# Antibody substitutions against a four-helix bundle copper-binding protein

The starting design is an antibody Fv that sits across helices and loops of a four-helix bundle copper-binding protein from Sphingobacterium. Its heavy chain (HC) covers a methionine ringed by charged residues, while its light chain (LC) meets a histidine-bearing loop and nearby glutamates. Nothing here is measured: all structures and outcomes come from a prediction model.

Target: MAYDELVKRCIDLCQQCETACLTCADACLNEKDIDMLRDCIKTDLECAEICGVTARILALNGDFQKDIVRLCQQLCEACAEECEKHAGHGMEHCEACAKACRACAEACKKLVA

Starting Fv: VH: EVQLQQSGTVLARPGASVKMSCKASGYTFTKYFIHWVKQRPGQGLEWIGTINPKNGGTSYNQKFKGKAKLTAVTSASTAYMEVSSLTNEDSAVYYCTRTIDGPPGGFYYWGQGTSVTVSS VL: DVLMTQTPLSLPVSLGDQASISCRSSQSLDTSSGTIYVEWYLQKPGQSPKLLIYKASNRASGVPDRFSGSGSGTDFTLKISRVEAEDLGVYYCFQAGGSFTFGGGTKLEIK

This is the structural model for those sequences.
């Protein structure tokens, strides 16, 4: 796949991941047992921030785009791992968030390979 | 290999407390929750609560709030459950359990159970 | 809380028979993602429960293909295509759709 096509896919998946992480953080805040979810909320918020910035820097064709994409991959992988602890036990938003983070992390990985 | 090793049989008096342990090995203790399940003699299974070993966060079945207390010591890779104000209804086998690896869920790894008998 | 009602309470079989165990929830367990968090467990006398089925229809690692799970909404079924002696024990359904609730159990026993 050409680099420009990888960039377009990475932008798209970063935007989807940003939204999924914010949706998940909000849903987690509405759960009764928020103490179980503190790390999930924190990683959602961190991942949303990096995904938003990464999509914008890629759209600008920024000089440091590969450095930020590598960091985005790391944060997406961490967020996915945390959300996956909650998936499968009644938390649909965590399952959706984990899937979005894994897809974004894979797109980031391919772009910097 | 993943193992959950539970503490031994307890004989207790009514009104006392019991604290039992669940020692984990074969994986990174903080990556997975520990769940606790009660089974009275000749009866079914009942979820008590869940602990996140990374931050100590807990979720309880409403029936067991104030009855059971879940804690974890990460340096020892051990989860604990304390059951207080014991009555005959608390006589049971108590299991700790962990989900299967990855996102699919399901309690795949089980401890051998801790038998608690409350005698009057 | 979501109640899980199992039928039958006892299921006598001969070895080699097909067995079918039903579990009904007090409310729909369908999710917007399509995932259904229903599980099946077998407990043999003196042993810990063993996971058989997760997400309604997926066999856990090491579970023979004679076990199958199905269902949606409020109705769930575990089938055993050819009962073996090692399959005897008590079967529990379980839901994780918002709280965690086990069914009351079904004892699979020789006639």
């Amino acid at each position: 796949m050409a680099y420009d096509e990888l960039v377009k896919r990475c932008i798209d998946l970063c935007q989807q991941c940003e939204t999924a992480c914010l949706t998940c953080a909000d849903a987690c805040l509405n759960e009764k047992d928020i103490d179980m979810l503190r790390d999930c909320i924190k990683t959602d918020l961190e991942c949303a921030e990096i995904c938003g910035v990464t999509a914008r820097i890629l759209a600008l064709n920024g000089d440091f785009q590969k450095d930020i994409v590598r960091l985005c991959q790391q944060l997406c992988e961490a967020c996915a791992e945390e959300c996956e602890k909650h998936a499968g036990h009644g938390m649909e938003h965590c399952e959706a968030c984990a899937k979005a983070c894994r897809a974004c992390a894979e797109a980031c990985k391919k772009l910097v390979a | 290999e993943v193992q959950l090793q539970q503490s031994g049989t307890v004989l207790a008096r009514p009104g006392a407390s019991v604290k039992m342990s669940c020692k984990a090995s074969g994986y990174t203790f903080t990556k997975y929750f520990i769940h606790w399940v009660k089974q009275r003699p000749g009866q079914g299974l009942e979820w008590i609560g869940t602990i996140n070993p990374k931050n100590g966060g807990t979720s309880y079945n409403q029936k067991f709030k104030g009855k059971a207390k879940l804690t974890a010591v990460t340096s020892a890779s051990t989860a604990y459950m304390e059951v207080s104000s014991l009555t005959n209804e608390d006589s049971a086998v108590y299991y700790c359990t962990r989900t299967i690896d990855g996102p699919p869920g399901g309690f795949y790894y089980w401890g051998q159970g801790t038998s608690v008998t409350v005698s009057s | 809380d979501v109640l899980m009602t199992q039928t039958p309470l006892s299921l006598p079989v001969s070895l080699g028979d097909q067995a079918s165990i039903s579990c009904r929830s007090s409310q729909s367990l369908d999710t917007s993602s399509g995932t259904i968090y229903v599980e099946w467990y077998l407990q043999k006398p003196g042993q810990s429960p063993k996971l058989l089925i997760y997400k309604a229809s997926n066999r856990a690692s090491g579970v023979p293909d004679r076990f199958s799970g199905s269902g949606s909404g409020t109705d769930f079924t575990l089938k055993i295509s050819r009962v073996e002696a090692e399959d005897l024990g008590v079967y529990y359904c379980f839901q994780a759709g918002g709280s965690f609730t086990f069914g009351g159990g079904t004892k699979l026993e020789i006639k």

Numbering is sequential along each chain, and residues without an HC or LC label belong to the target. HC F33, T50 and N52 gather around M36, and HC K31 and K54 form salt bridges with E81 and D39. HC F107, LC A96 and LC F100 surround H89. Each mutant is built on, and compared with, the current lead, initially this design.

## The H89 loop and the CDRs around it

HC T58E with LC Y37M is predicted to bind worse. HC T58 in CDR-H2 only grazes the target, but LC Y37 in CDR-L1 lies against G88 and G90 and hydrogen-bonds to E95. Methionine lacks both ring and hydroxyl, a plausible cost, though the mutant's pose is too uncertain to tell.

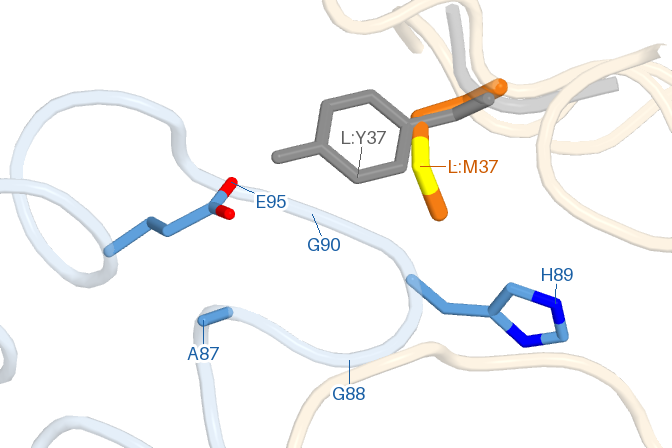
LC Y37M near G88, G90 and E95, with the old side chain gray, the new one orange and target residues blue. Each close-up shows one of several predicted models, with close polar atoms joined by dashes; the text follows the consensus of the predictions, so the two can differ.

The mutant HC K31R, N52L and T58A is far inferior by the score and has no reliable placement. Arginine keeps the charge facing E81, so suspicion falls more on leucine, which replaces a small polar neighbor of M36 amid charged residues.

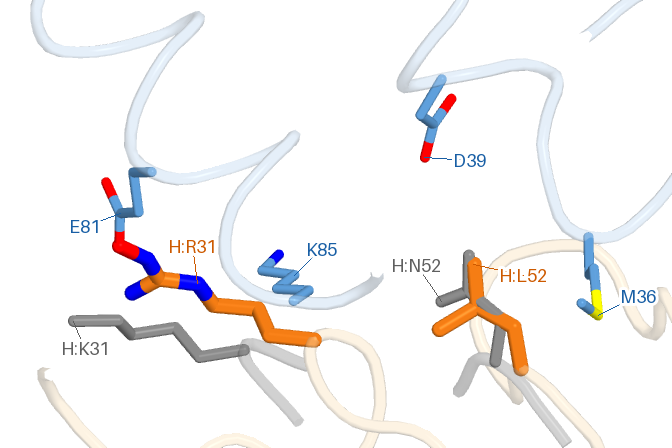
HC K31R and N52L beside M36, D39, E81 and K85.

With HC G105E, LC G97D and LC G98D, the modelled interaction gets weaker. These CDR3 glycines have at most faint contact with G88 or G90. No dependable pose emerges, but added acids may be repelled by this acidic surface, or the loops may need glycine's flexibility.

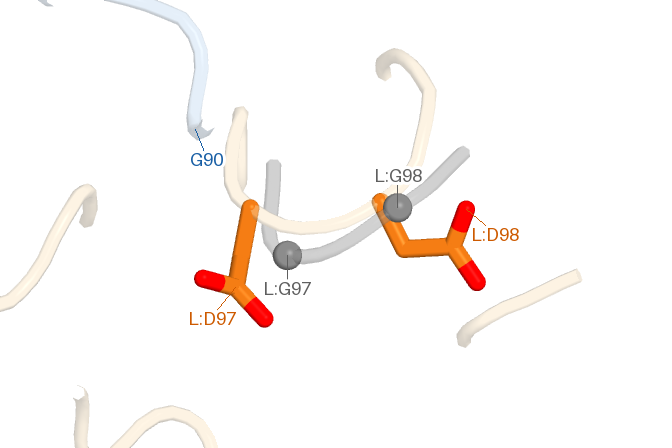
LC G97D and G98D near G90.

HC G57W plus LC Y37Q is predicted to destabilize the complex greatly, leaving its geometry unresolved. Tryptophan may crowd D35 and M36, which the glycine just brushes, and glutamine cannot copy the tyrosine's flat face against G88 and G90.

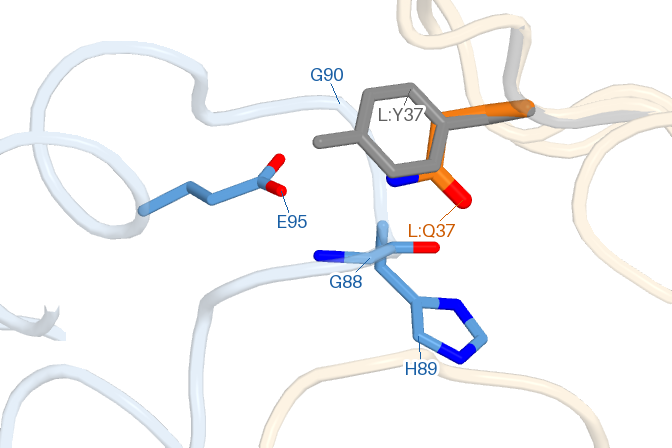
LC Y37Q, overlaid on the earlier pose, with G88, H89, G90 and E95.

Combining HC F107G, LC S32D and LC T35L gives much worse predicted binding and no trustworthy pose. Glycine removes a ring that rests on H89, and aspartate replaces a hydrogen-bond donor to E92 with a like charge. LC T35 only skims E95. The separate costs are unknown.

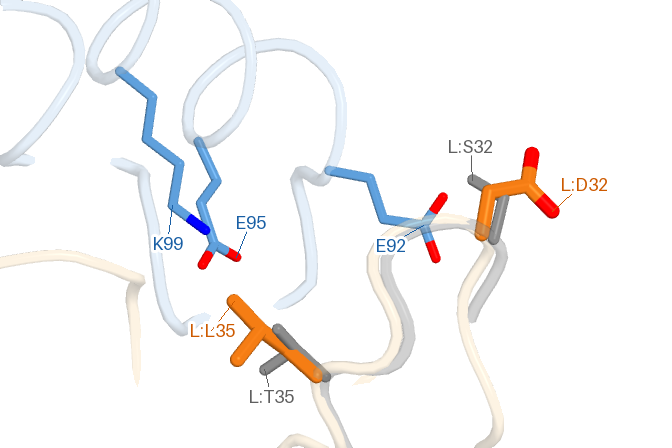
LC S32D and T35L, overlaid on the earlier pose, with E92, E95 and K99.

## CDR-H2 and the charges around M36

HC N52D with HC I100G is predicted to stabilize the complex, and both substitutions enter the current lead. The aspartate keeps the M36 contact and adds a salt bridge to K85, which may outweigh its closeness to the acidic D39 and E82. HC position 100 has no lasting target contact either way, so its share is unclear.

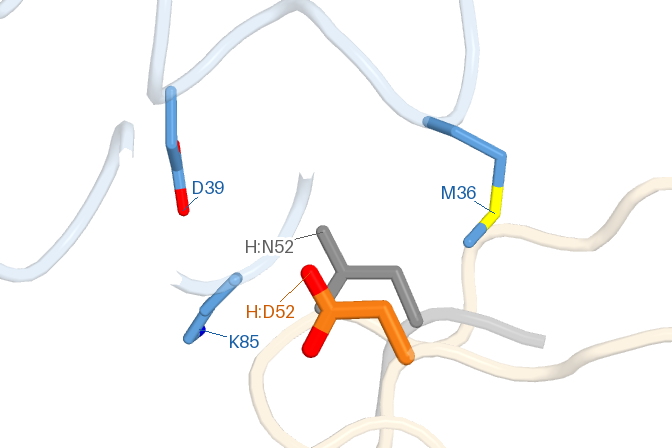
HC N52D among M36, D39 and K85.

HC D52N, HC N55H and LC A96L together are inferior by the score. The reversion gives up the K85 salt bridge, and histidine trades a hydrogen bond to D39 for contact with R38. The leucine still touches H89 but loses the backbone hydrogen bond to G90. New bonds from HC K31 to K85 and HC H35 to H89 apparently fail to compensate.

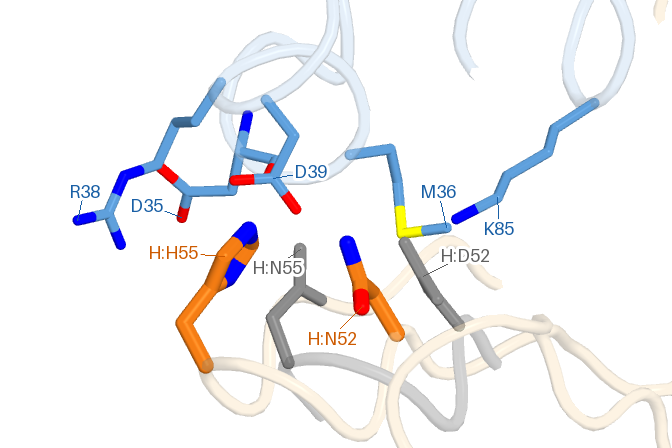
HC D52N and N55H with D35, M36, R38, D39 and K85.

The modelled interaction gets much weaker with HC D52L and LC F94Y, and the pose is uncertain. Leucine cannot pair with K85, while tyrosine adds a hydroxyl to a ring near H89. Both mutants with leucine at HC 52 fare badly, suggesting a need for polarity there.

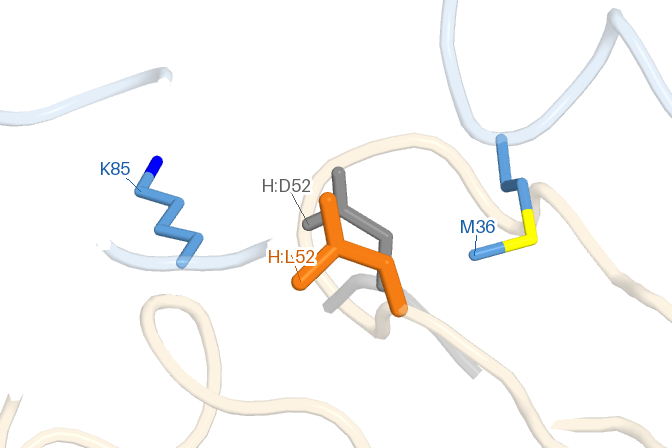
HC D52L between M36 and K85.

For HC K31R, HC N55T and LC S32D, predicted binding is essentially unchanged, and the current lead stays. Arginine preserves the E81 salt bridge, while threonine and aspartate lose hydrogen bonds to D39 and E92, respectively. Those bonds look dispensable here, unless the arginine offsets their loss.

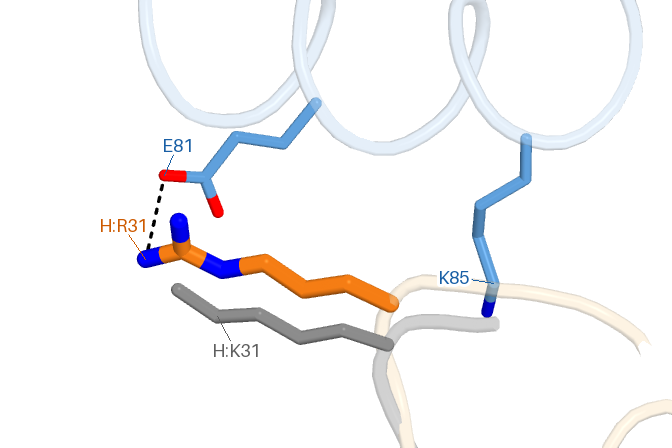
HC K31R with E81 and K85.

## CDR-H1 and the light-chain contacts

HC F33P, LC S33T and LC Y37K yield a mutant predicted to bind worse. Phenylalanine spans M36, K85 and H86, whereas proline reaches only K85. Lysine retains just the G90 contact of LC Y37 and, despite its charge, forms no bond with E95. Threonine, like serine, only grazes E92. Lost coverage is the likely cause.

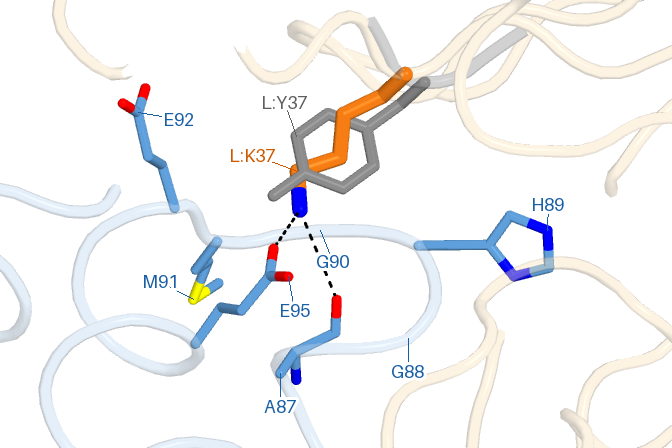
LC Y37K beside target residues A87 to E92 and E95.

The combination of HC T58E, HC S59G and LC S33Y is predicted to destabilize the complex. The glutamate gains a backbone hydrogen bond to D35, and the tyrosine reaches E92, H93 and target A96. However, glycine loses the serine's hydrogen bond to D33 and most of its M36 contact, and LC Y37 leaves H89. These losses may matter more.

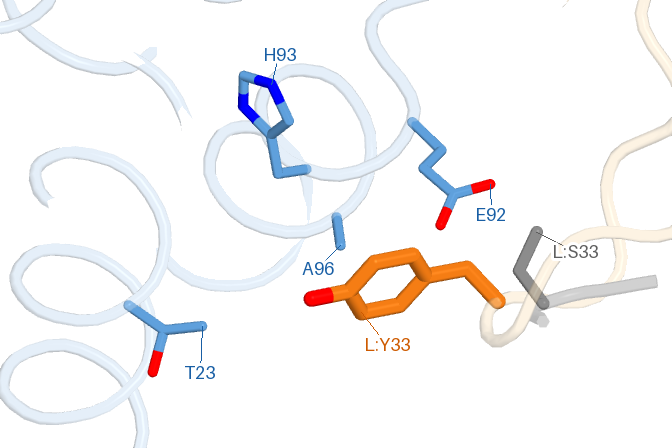
LC S33Y with T23, E92, H93 and A96 of the target.

HC F33L, LC G97K and LC F100H are jointly superior by the score and are carried forward. Leucine still spans M36, K85 and H86, so an aromatic ring seems unnecessary. HC D52 now nestles against K85 and LC E39 against H89, although the new histidine's H89 contact is faint and the HC K54–D39 salt bridge disappears. The lysine has no persistent partner but might suit the acidic surface. No one substitution can be credited.

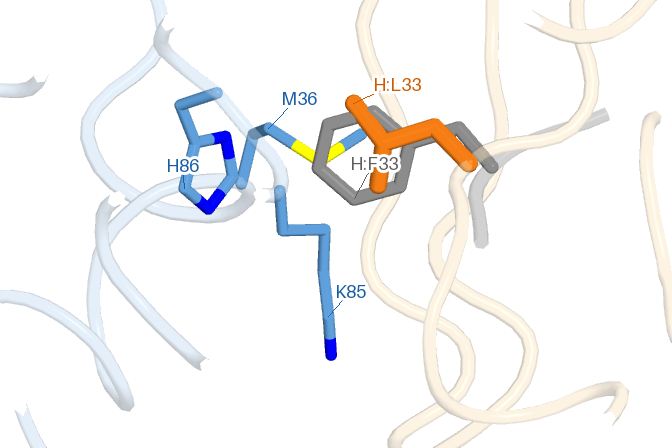
HC F33L against M36, K85 and H86.

## CDR-H1, CDR-H3 and the helix around K85

HC Y32H with HC T99L leaves the modelled interaction about as strong, and neither is kept. Histidine brushes K85, where tyrosine has no steady contact, and leucine touches H89 as threonine does. Nearby contacts shift without net benefit.

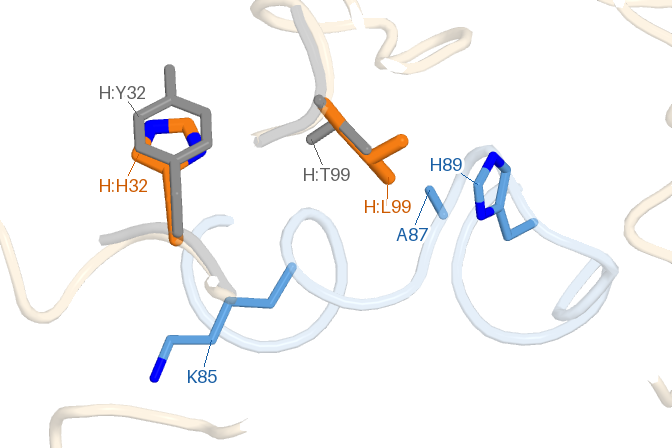
HC T99L and Y32H near K85, A87 and H89.

Predicted binding is worse for HC L33Q, LC S32R and LC F94H. Glutamine keeps M36 and hydrogen-bonds to H86 but lets go of K85, hinting that a nonpolar side chain fits better. Arginine bonds to E92 only through the backbone. The histidine loses the phenylalanine's H89 contact, and the hydrogen bond from LC E39 to H89 goes too.

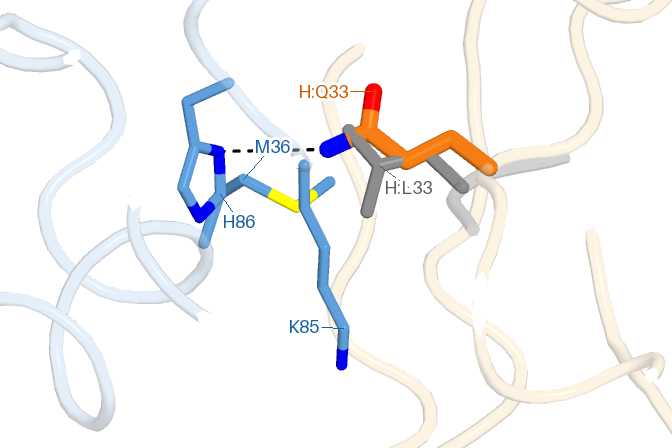
HC L33Q with M36, K85 and H86.

With HC Y32H, P103L and P104Q, the modelled interaction gets stronger, and this mutant becomes the current lead. Proline at HC 103 only skims E95, while leucine lies against E84, E95 and K99, probably along their aliphatic stems. Histidine again brushes K85, and glutamine has no lasting contact. The leucine is the likeliest contributor, though removing two prolines may also reshape CDR-H3.

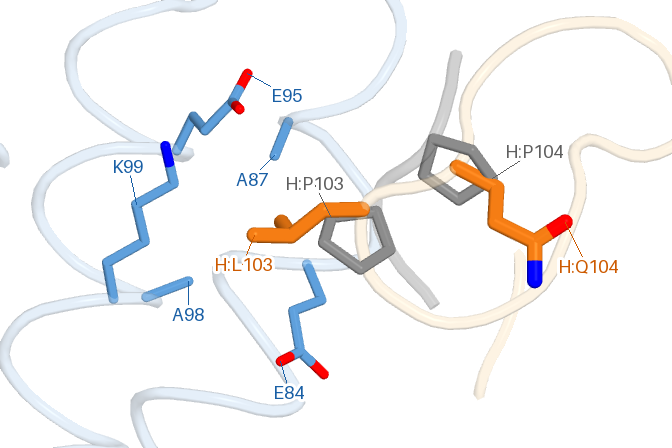
HC P103L and P104Q near E84, A87, E95, A98 and K99.

## What the target wants

This last lead is the best overall, far superior to the start by the score, with a confidently modelled interface. It carries HC Y32H, F33L, N52D, I100G, P103L and P104Q, plus LC G97K and F100H.

Final Fv: VH: EVQLQQSGTVLARPGASVKMSCKASGYTFTKHLIHWVKQRPGQGLEWIGTIDPKNGGTSYNQKFKGKAKLTAVTSASTAYMEVSSLTNEDSAVYYCTRTGDGLQGGFYYWGQGTSVTVSS VL: DVLMTQTPLSLPVSLGDQASISCRSSQSLDTSSGTIYVEWYLQKPGQSPKLLIYKASNRASGVPDRFSGSGSGTDFTLKISRVEAEDLGVYYCFQAKGSHTFGGGTKLEIK

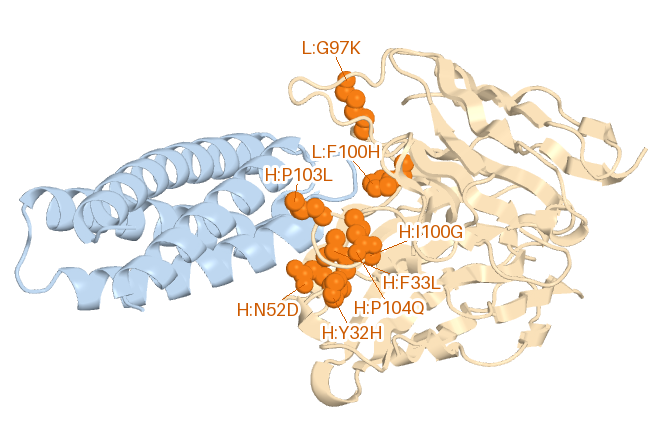
The final complex, target pale blue and binder pale orange, with side chains that differ from the start as orange spheres.

The predictions favor a nonpolar side chain at HC 33 spanning M36, K85 and H86, aspartate at HC 52 pairing with K85, and leucine at HC 103 reaching E84, E95 and K99. They also favor keeping positive charge at HC 31 and LC 55 for E81 and E95, serine at HC 59 for D33, and phenylalanines at HC 107 and LC 94 beside H89. Tyrosine at LC 37 covers G88 and G90 while bonding to E95, and every mutant replacing it is predicted to bind worse.

The predictions disfavor leucine at HC 52, proline or glutamine at HC 33, bulk at HC 57 and acids in place of the CDR3 glycines. Since every mutant carries several substitutions, these preferences remain inferences.